Designing a nanobody against an Asn/Gln amidotransferase domain-containing protein

The target is an Asn/Gln amidotransferase domain-containing protein from Pentapetalae, possibly a single domain of it: MFLDITADIFVIIVDRSEIEKMVDKVLADNPEQLKQYRGGKTKLQGYFAGQVMKASKGKANPKLLNQILLEKLNTET

The starting binder is a nanobody, numbered straight along its sequence: QVQLQESGGGLVQPGGSLRLSCAASGSIYEFDLMGWYRQVPGKERELVATILSDGTTIFADSARGRFTISRGNAKNTVYLQMNNLKPEDTAVYYCWSFDYYDYDTFTWGQGTQVTVSS

Folding the sequences together gives this model.
């Protein structure tokens, strides 16, 4: 794990696997939005990131969360 | 490019209130996060409050119930209403924003001093 200046202002939940679980749950809980995202509404990325941020109670690093989110969004057929 | 400017800090007695403002120059995307953090002397920086593009708010435990965060009608201004202030709230308060879609980067304000005299 690397500390950066953005980590100073977020309580670091640095367990990547915890963020991955939150992302998985958010995508599973929002199937209509996921369908719309994959149909071309790519601005819904911010909606999903916001939902994961809510699940983390504001404690997830937004940059790491967004990287994981994009990875999972781009791995479906 | 987005730039952030805070205002509204000052000296207040314990139990008092202040409203901080953060004005963004440039565009704010509908799904951007905006929020506040503070630097308390002798302590690490602390995230205080976050507002999502849909208006959802998230607070640190130290701020819950005493602070509210809101956006202005034009979506380019964020407010932090701080009530029942305590000496422990003395800090420099910084506005921040994060753009998930286009830039994946933080933008930081210059800070405004809040002093709560005991």
């Amino acid at each position: 794990m690397f500390l950066d200046i953005t980590a100073d202002i977020f309580v670091i939940i640095v367990d990547r696997s915890e963020i991955e679980k939150m992302v998985d749950k958010v995508l599973a809980d929002n199937p209509e939005q996921l369908k719309q995202y994959r149909g071309g509404k790519t601005k819904l990325q911010g909606y999903f990131a916001g939902q994961v941020m809510k699940a983390s109670k504001g404690k997830a690093n937004p940059k790491l969360l967004n990287q994981i989110l994009l990875e999972k969004l781009n791995t479906e057929t | 490019q987005v730039q952030l400017q805070e205002s509204g800090g000052g000296l207040v007695q314990p139990g008092g209130s202040l409203r901080l403002s953060c004005a963004a120059s440039g565009s704010i995307y509908e799904f951007d996060l905006m929020g506040w953090y503070r630097q308390v002397p002798g302590k690490e920086r602390e995230l205080v409050a976050t507002i999502l593009s849909d208006g959802t708010t998230i607070f640190a435990d130290s701020a819950r119930g005493r602070f509210t965060i809101s956006r202005g009608n034009a979506k380019n201004t964020v407010y932090l209403q701080m009530n029942n202030l305590k000496p422990e709230d003395t800090a420099v308060y910084y506005c921040w924003s994060f753009d998930y879609y286009d830039y994946d980067t933080f933008t930081w304000g210059q800070g405004t001093q809040v002093t709560v005299s005991s």

All structures and outcomes here are computed predictions, and none has been checked by experiment.

1. Is the nanobody predicted to bind the target better with Y100N? No, worse. Its Tyr100, in the CDR3 loop, rests against target Gly46, Ala49, Pro62 and Asn66, while its backbone hydrogen-bonds to Gln45 and Asn66. With asparagine, no reliable pose emerges. The smaller, polar side chain may cover this largely nonpolar patch poorly, so tyrosine stays.

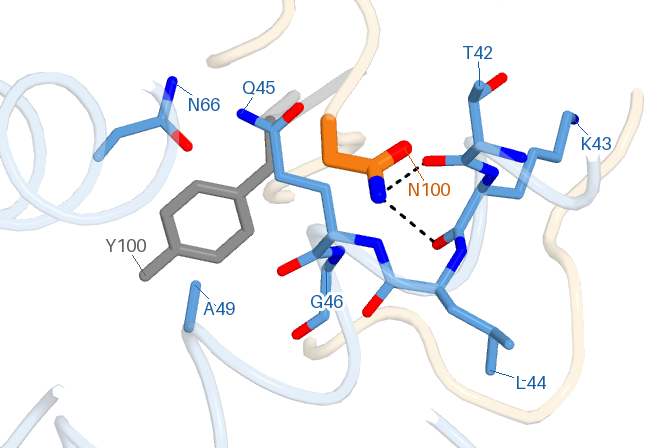
Y100N near target Gln45, Gly46, Ala49 and Asn66, with the old side chain gray, the new one orange and target residues blue. The close-ups each come from a single predicted structure, whose polar contacts are dashed; the text follows the consensus of the predictions, so the two can differ.

2. How does L52V+F98M+Y101W+F106L alter the predicted interaction? It diminishes it. In the starting design, CDR2's Leu52 touches target Gly50 and Lys54. In CDR3, Phe98 meets target Pro62 and Lys63, Tyr101 hydrogen-bonds to Thr42, and Phe106 lies against Thr6, Phe10 and Pro62. The variant's placement is uncertain and no single swap can be blamed. None is kept.

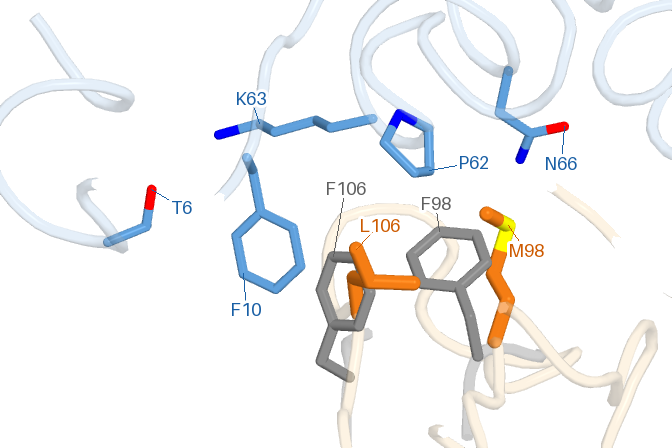
F106L and F98M beside target Thr6, Phe10, Pro62 and Lys63.

3. Does F31R+L52V+F106G make a better, worse or equivalent binder in the prediction? A worse one, and it is dropped. CDR1's Phe31 sits against target Lys43, Gly46 and Tyr47, so an arginine there might be repelled by the lysine. The other swaps trim nonpolar side chains from the interface. Without a dependable pose, these explanations remain guesses.

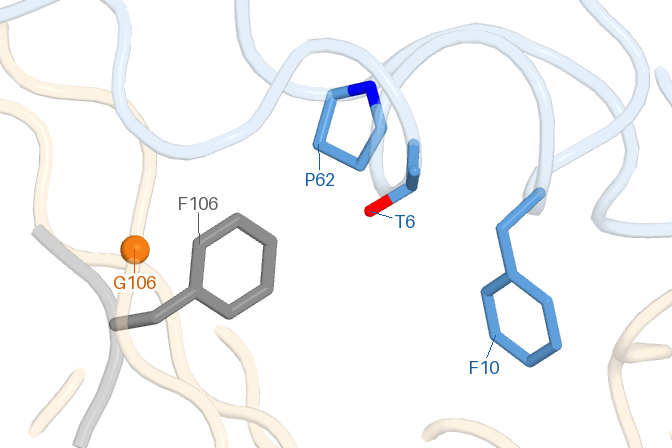
F106G beside target Thr6, Phe10 and Pro62.

4. Does Y100F raise, lower or preserve predicted binding? It raises it, and this becomes the best design so far. Phe100 keeps the tyrosine's packing and its backbone hydrogen bonds to target Gln45 and Asn66. Elsewhere, binder Leu52 loses target Gly50 and binder Ile58 loses Met53, so the contacts do not explain the gain. Perhaps the hydroxyl was a burden on this largely nonpolar surface.

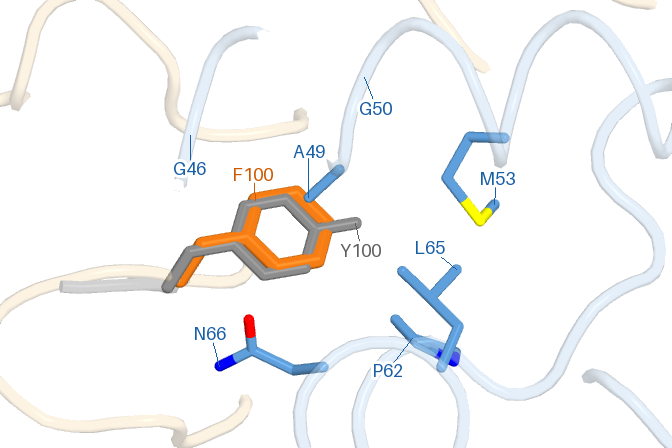
Y100F among target Gly46, Ala49, Pro62 and Asn66.

5. Is predicted binding gained or reduced with F31L+L52F+D54L+F100R? Greatly reduced, and the swaps are discarded. The binder's Asp54, in CDR2, forms a salt bridge with the target's Lys54, which leucine cannot do. Arginine also brings a charge to the patch that Phe100 covers. Either could hurt, but all the swaps arrive together and the complex cannot be modelled with confidence.

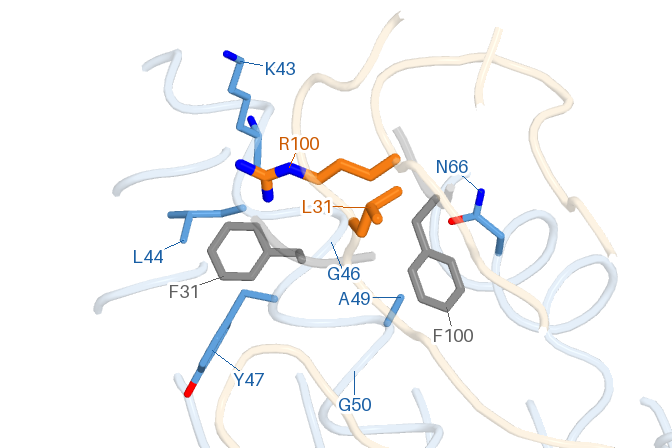
F100R and F31L, laid onto the earlier design's pose, near target Lys43, Gly46, Tyr47 and Ala49.

6. Is L52D+W96Y+F106Y predicted to bind more strongly than the best design so far? No, far more weakly, so it is set aside. Binder Trp96 and Phe106 both lean on target Phe10, and Leu52 on Lys54. The swaps make these nonpolar contacts more polar, which may suit them poorly, though no trustworthy pose is available to show which matters.

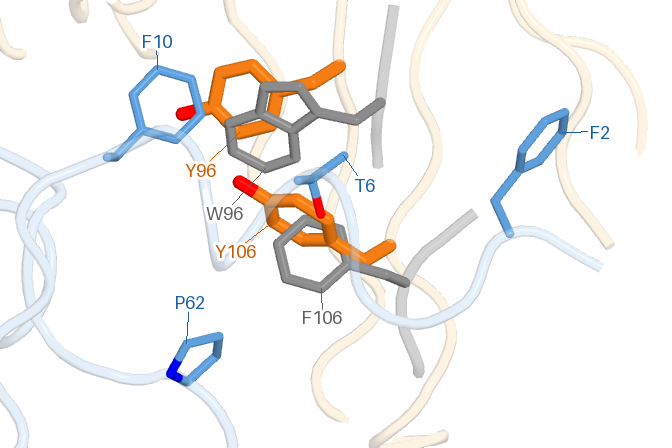
F106Y and W96Y beside target Thr6, Phe10 and Pro62.

7. Does the model expect better binding with Y29S+I58L+F100H? No, much worse, and nothing carries forward. CDR1's Tyr29 touches target Lys43, and CDR2's Ile58 touches Lys57 and Gly58. Serine shortens the first side chain, leucine reshapes the second, and histidine puts a more polar ring at binder position 100. The pose is too uncertain to separate their effects.

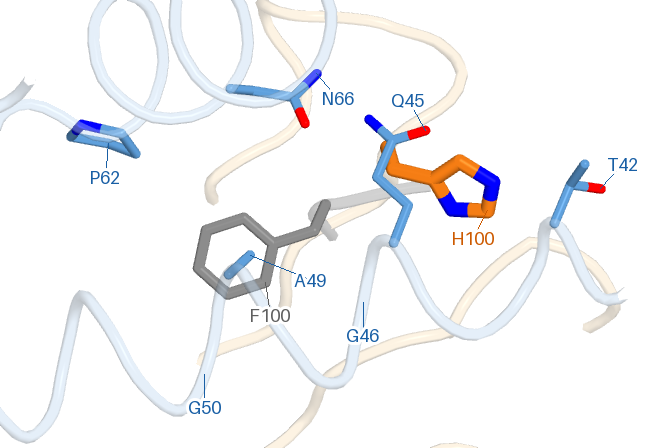
F100H near target Gln45, Gly46, Ala49, Pro62 and Asn66.

8. What does Y29T+F31S+F98K+F106W do to the modelled interaction? It diminishes it sharply, and the variant is dropped. Both CDR1 rings that meet target Lys43 are removed, a lysine replaces the binder's Phe98 next to target Lys63, and a bulkier ring goes in by target Phe10. Lost packing and charge repulsion are plausible causes, but no firm pose confirms them.

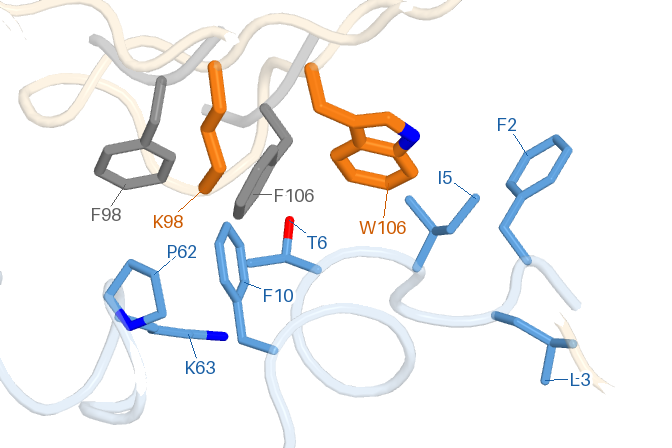
F106W and F98K near target Thr6, Phe10, Pro62 and Lys63.

9. Is the I58F binder predicted to be better, worse or equivalent? Better, and the swap is kept. Like isoleucine, Phe58 rests on the target's loop residues Lys57 and Gly58. A flat ring may fit well over glycine's exposed backbone. Contacts also appear elsewhere, with binder Leu33 reaching target Pro62, Trp96 reaching Ile9 and Phe100 reaching Leu65.

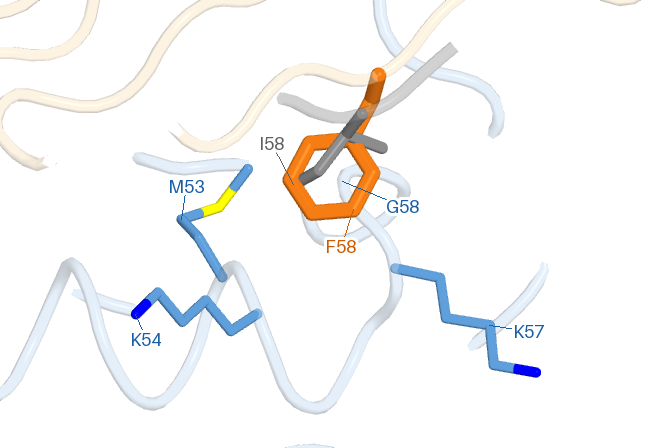
I58F beside target Lys54, Lys57 and Gly58.

10. With Y101Q, does computed binding rise, fall or hold? It holds about level, so the best design so far stands. Tyr101 hydrogen-bonds to target Thr42 and lies against Thr42 and Lys43. Glutamine instead bonds to the backbone of Lys43, while binder Phe100 loses target Leu65. One polar contact seems able to stand in for another, with no need for the ring.

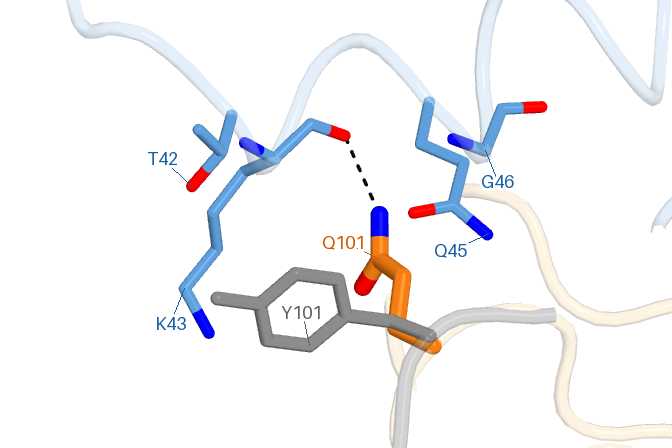
Y101Q beside target Thr42, Lys43 and Gln45.

11. Does Y29L+F58Y+F98L+Y101R bring a predicted gain or a reduction in binding? A large reduction, and it is rejected. By now Tyr29 hydrogen-bonds to the backbone of target Lys43 and Gly46, whereas leucine makes no lasting contact. Arg101 only grazes Lys43, Leu98 trades Lys63 for Asn66, and Tyr58 adds Lys54. The nanobody shifts, and its framework residues Tyr37 and Arg45 leave target Ile9. These losses apparently outweigh the new contacts, though no one swap is singled out.

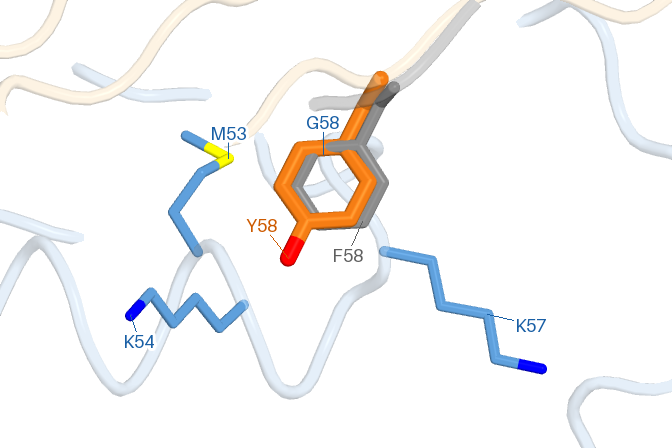
F58Y near target Lys54, Lys57 and Gly58.

12. Is the T56D variant a stronger binder in the model than the best design so far? No, about equivalent, so threonine stays for now. CDR2's Thr56 touches target Lys54, and aspartate keeps that contact while adding a salt bridge. The binder's Asp54 already pairs with this lysine, which may be why another negative charge adds little.

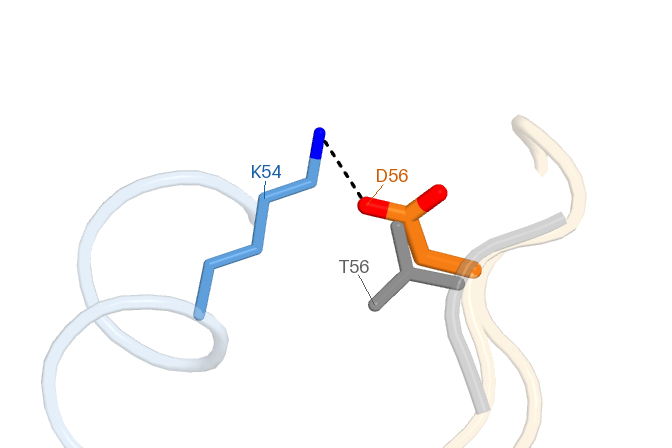
T56D beside target Lys54.

13. Is binding predicted to be better with L33F+F100T+Y101Q+Y103P? Yes, better, and all are kept. In CDR1, Leu33 touches target Met53 and Pro62, and phenylalanine extends this to Ala49 and Gly50. Thr100 gives up Ala49, Pro62 and Leu65 but keeps a backbone hydrogen bond to Gln45. Gln101 only brushes the target, and position 103 makes no stable contact before or after. Phe33 may take over surface that the ring at 100 vacates, although this trial cannot divide the credit.

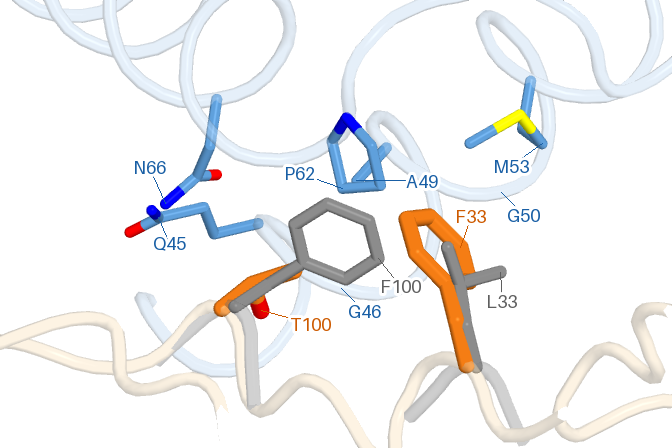
F100T and L33F near target Gln45, Ala49, Gly50, Met53 and Pro62.

14. How does T56P change the computed interaction? It diminishes it greatly, and is not kept. Proline still touches target Lys54, but far away binder Phe106 loses target Pro62, and framework Trp108 loses Thr6 and Ile9. The local contact does not explain the drop. Proline's rigid backbone may distort CDR2 and disturb how the nanobody sits.

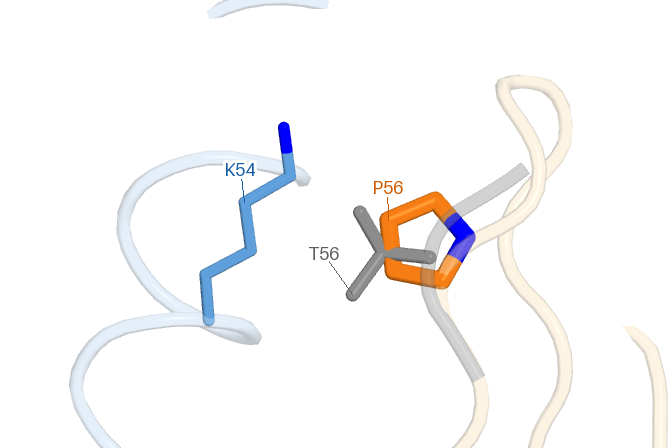
T56P beside target Lys54.

15. Does the model rate I28D+T56D+T105G as better, worse or equivalent? Better, and all are carried forward. Asp56 again forms a salt bridge with target Lys54. Binder positions 28 in CDR1 and 105 in CDR3 have no lasting target contact either way, yet framework Arg45 gains hydrogen bonds involving the backbone at target Ile5 and Asp8. T56D alone made little difference on an earlier design, so the salt bridge cannot simply take the credit. Indirect effects on loop shape or charge may contribute.

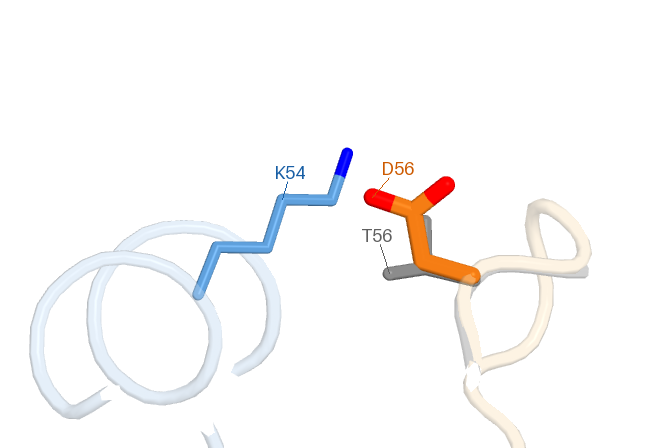
T56D next to target Lys54.

16. Does F33L raise, lower or preserve modelled binding? It lowers it steeply, so phenylalanine stays. Leucine holds target Ala49 and Met53 but loses Gly50 and Pro62. The pose moves: binder Phe98 reaches target Gln45, Gly46 and Ala49, Tyr37 leaves Ile9, and Arg45 loses its new hydrogen bonds. This single swap suggests that the ring at 33 anchors the interface, at least with the small threonine at 100.

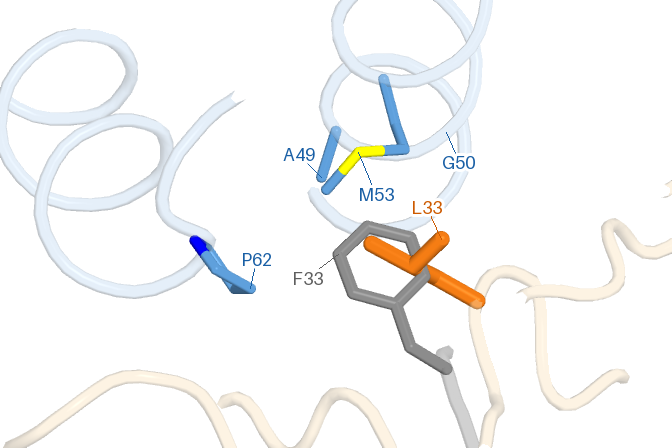
F33L among target Ala49, Gly50, Met53 and Pro62.

17. Is binding expected to be gained or reduced with F58Y? Reduced, and phenylalanine is retained. Both rings lie against target Lys54, Lys57 and Gly58, so the local contacts offer no explanation. Elsewhere, binder Arg45 loses its hydrogen bonds at target Ile5 and Asp8, and framework Leu47 loses Ile9. The added hydroxyl may nudge the nanobody enough to loosen these contacts.

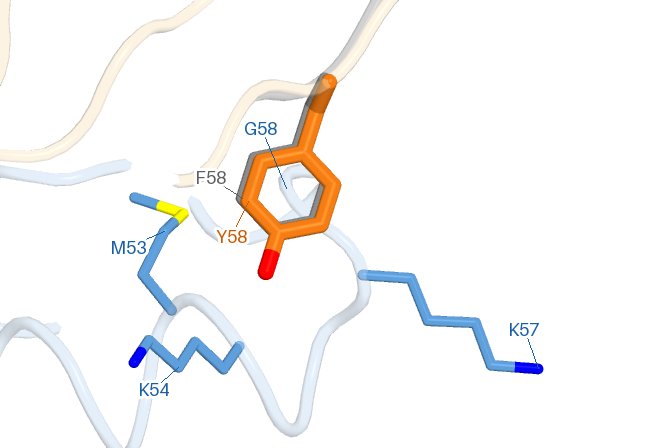
F58Y beside target Lys54, Lys57 and Gly58.

18. Is F106S predicted to bind more strongly than the best design so far? No, about equally, and it is not adopted. Serine gives up the ring's contacts with target Thr6, Phe10 and Pro62. The nanobody shifts, bringing its Trp96 onto Pro62 while Tyr37 leaves Ile9 and Arg45 loses hydrogen bonds. The ring appears dispensable here, a caution against blaming position 106 for the earlier combined losses.

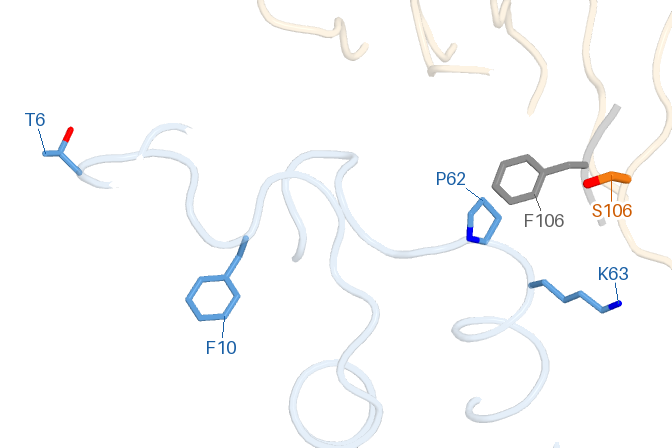
F106S near target Thr6, Phe10, Pro62 and Lys63.

The best design overall comes from trial 15 and differs from the start by I28D+L33F+T56D+I58F+Y100T+Y101Q+Y103P+T105G. It is predicted to bind far better, with a confidently modelled interface: QVQLQESGGGLVQPGGSLRLSCAASGSDYEFDFMGWYRQVPGKERELVATILSDGDTFFADSARGRFTISRGNAKNTVYLQMNNLKPEDTAVYYCWSFDTQDPDGFTWGQGTQVTVSS

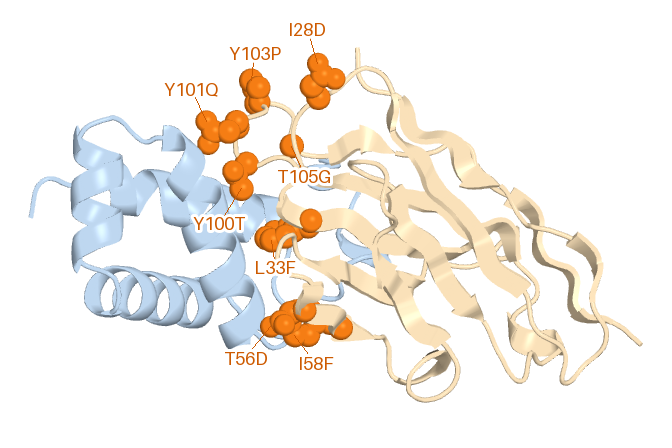
The whole final complex, with the target pale blue, the binder pale orange and side chains that differ from the start as orange spheres.

The predictions favor phenylalanine at binder position 33, covering target Ala49, Gly50, Met53 and Pro62, and at 58, over Lys57 and Gly58. Single swaps support both. With a ring at 33, position 100 can be a small threonine whose backbone bonds to target Gln45 and Asn66. Beside it, glutamine at 101 supplies hydrogen bonds to target Thr42 and Gln45.

The favored design also surrounds target Lys54 with Leu52, Asp54 and Asp56, and rests Phe98 on Pro62 and Lys63. Its Tyr37, Leu47, Trp96 and Trp108 give nonpolar cover to the target's Ile9 and Phe10 patch, while Arg45 pairs with Asp8. Apart from 56, these positions were never varied alone, so their needs are inferred mainly from contacts. Position 106 tolerates serine.

The predictions disfavor proline at 56, tyrosine at 58, leucine at 33 once 100 is threonine, and asparagine at 100 in the starting design. They also argue against changing several contacting aromatic residues together without replacing the packing they provide.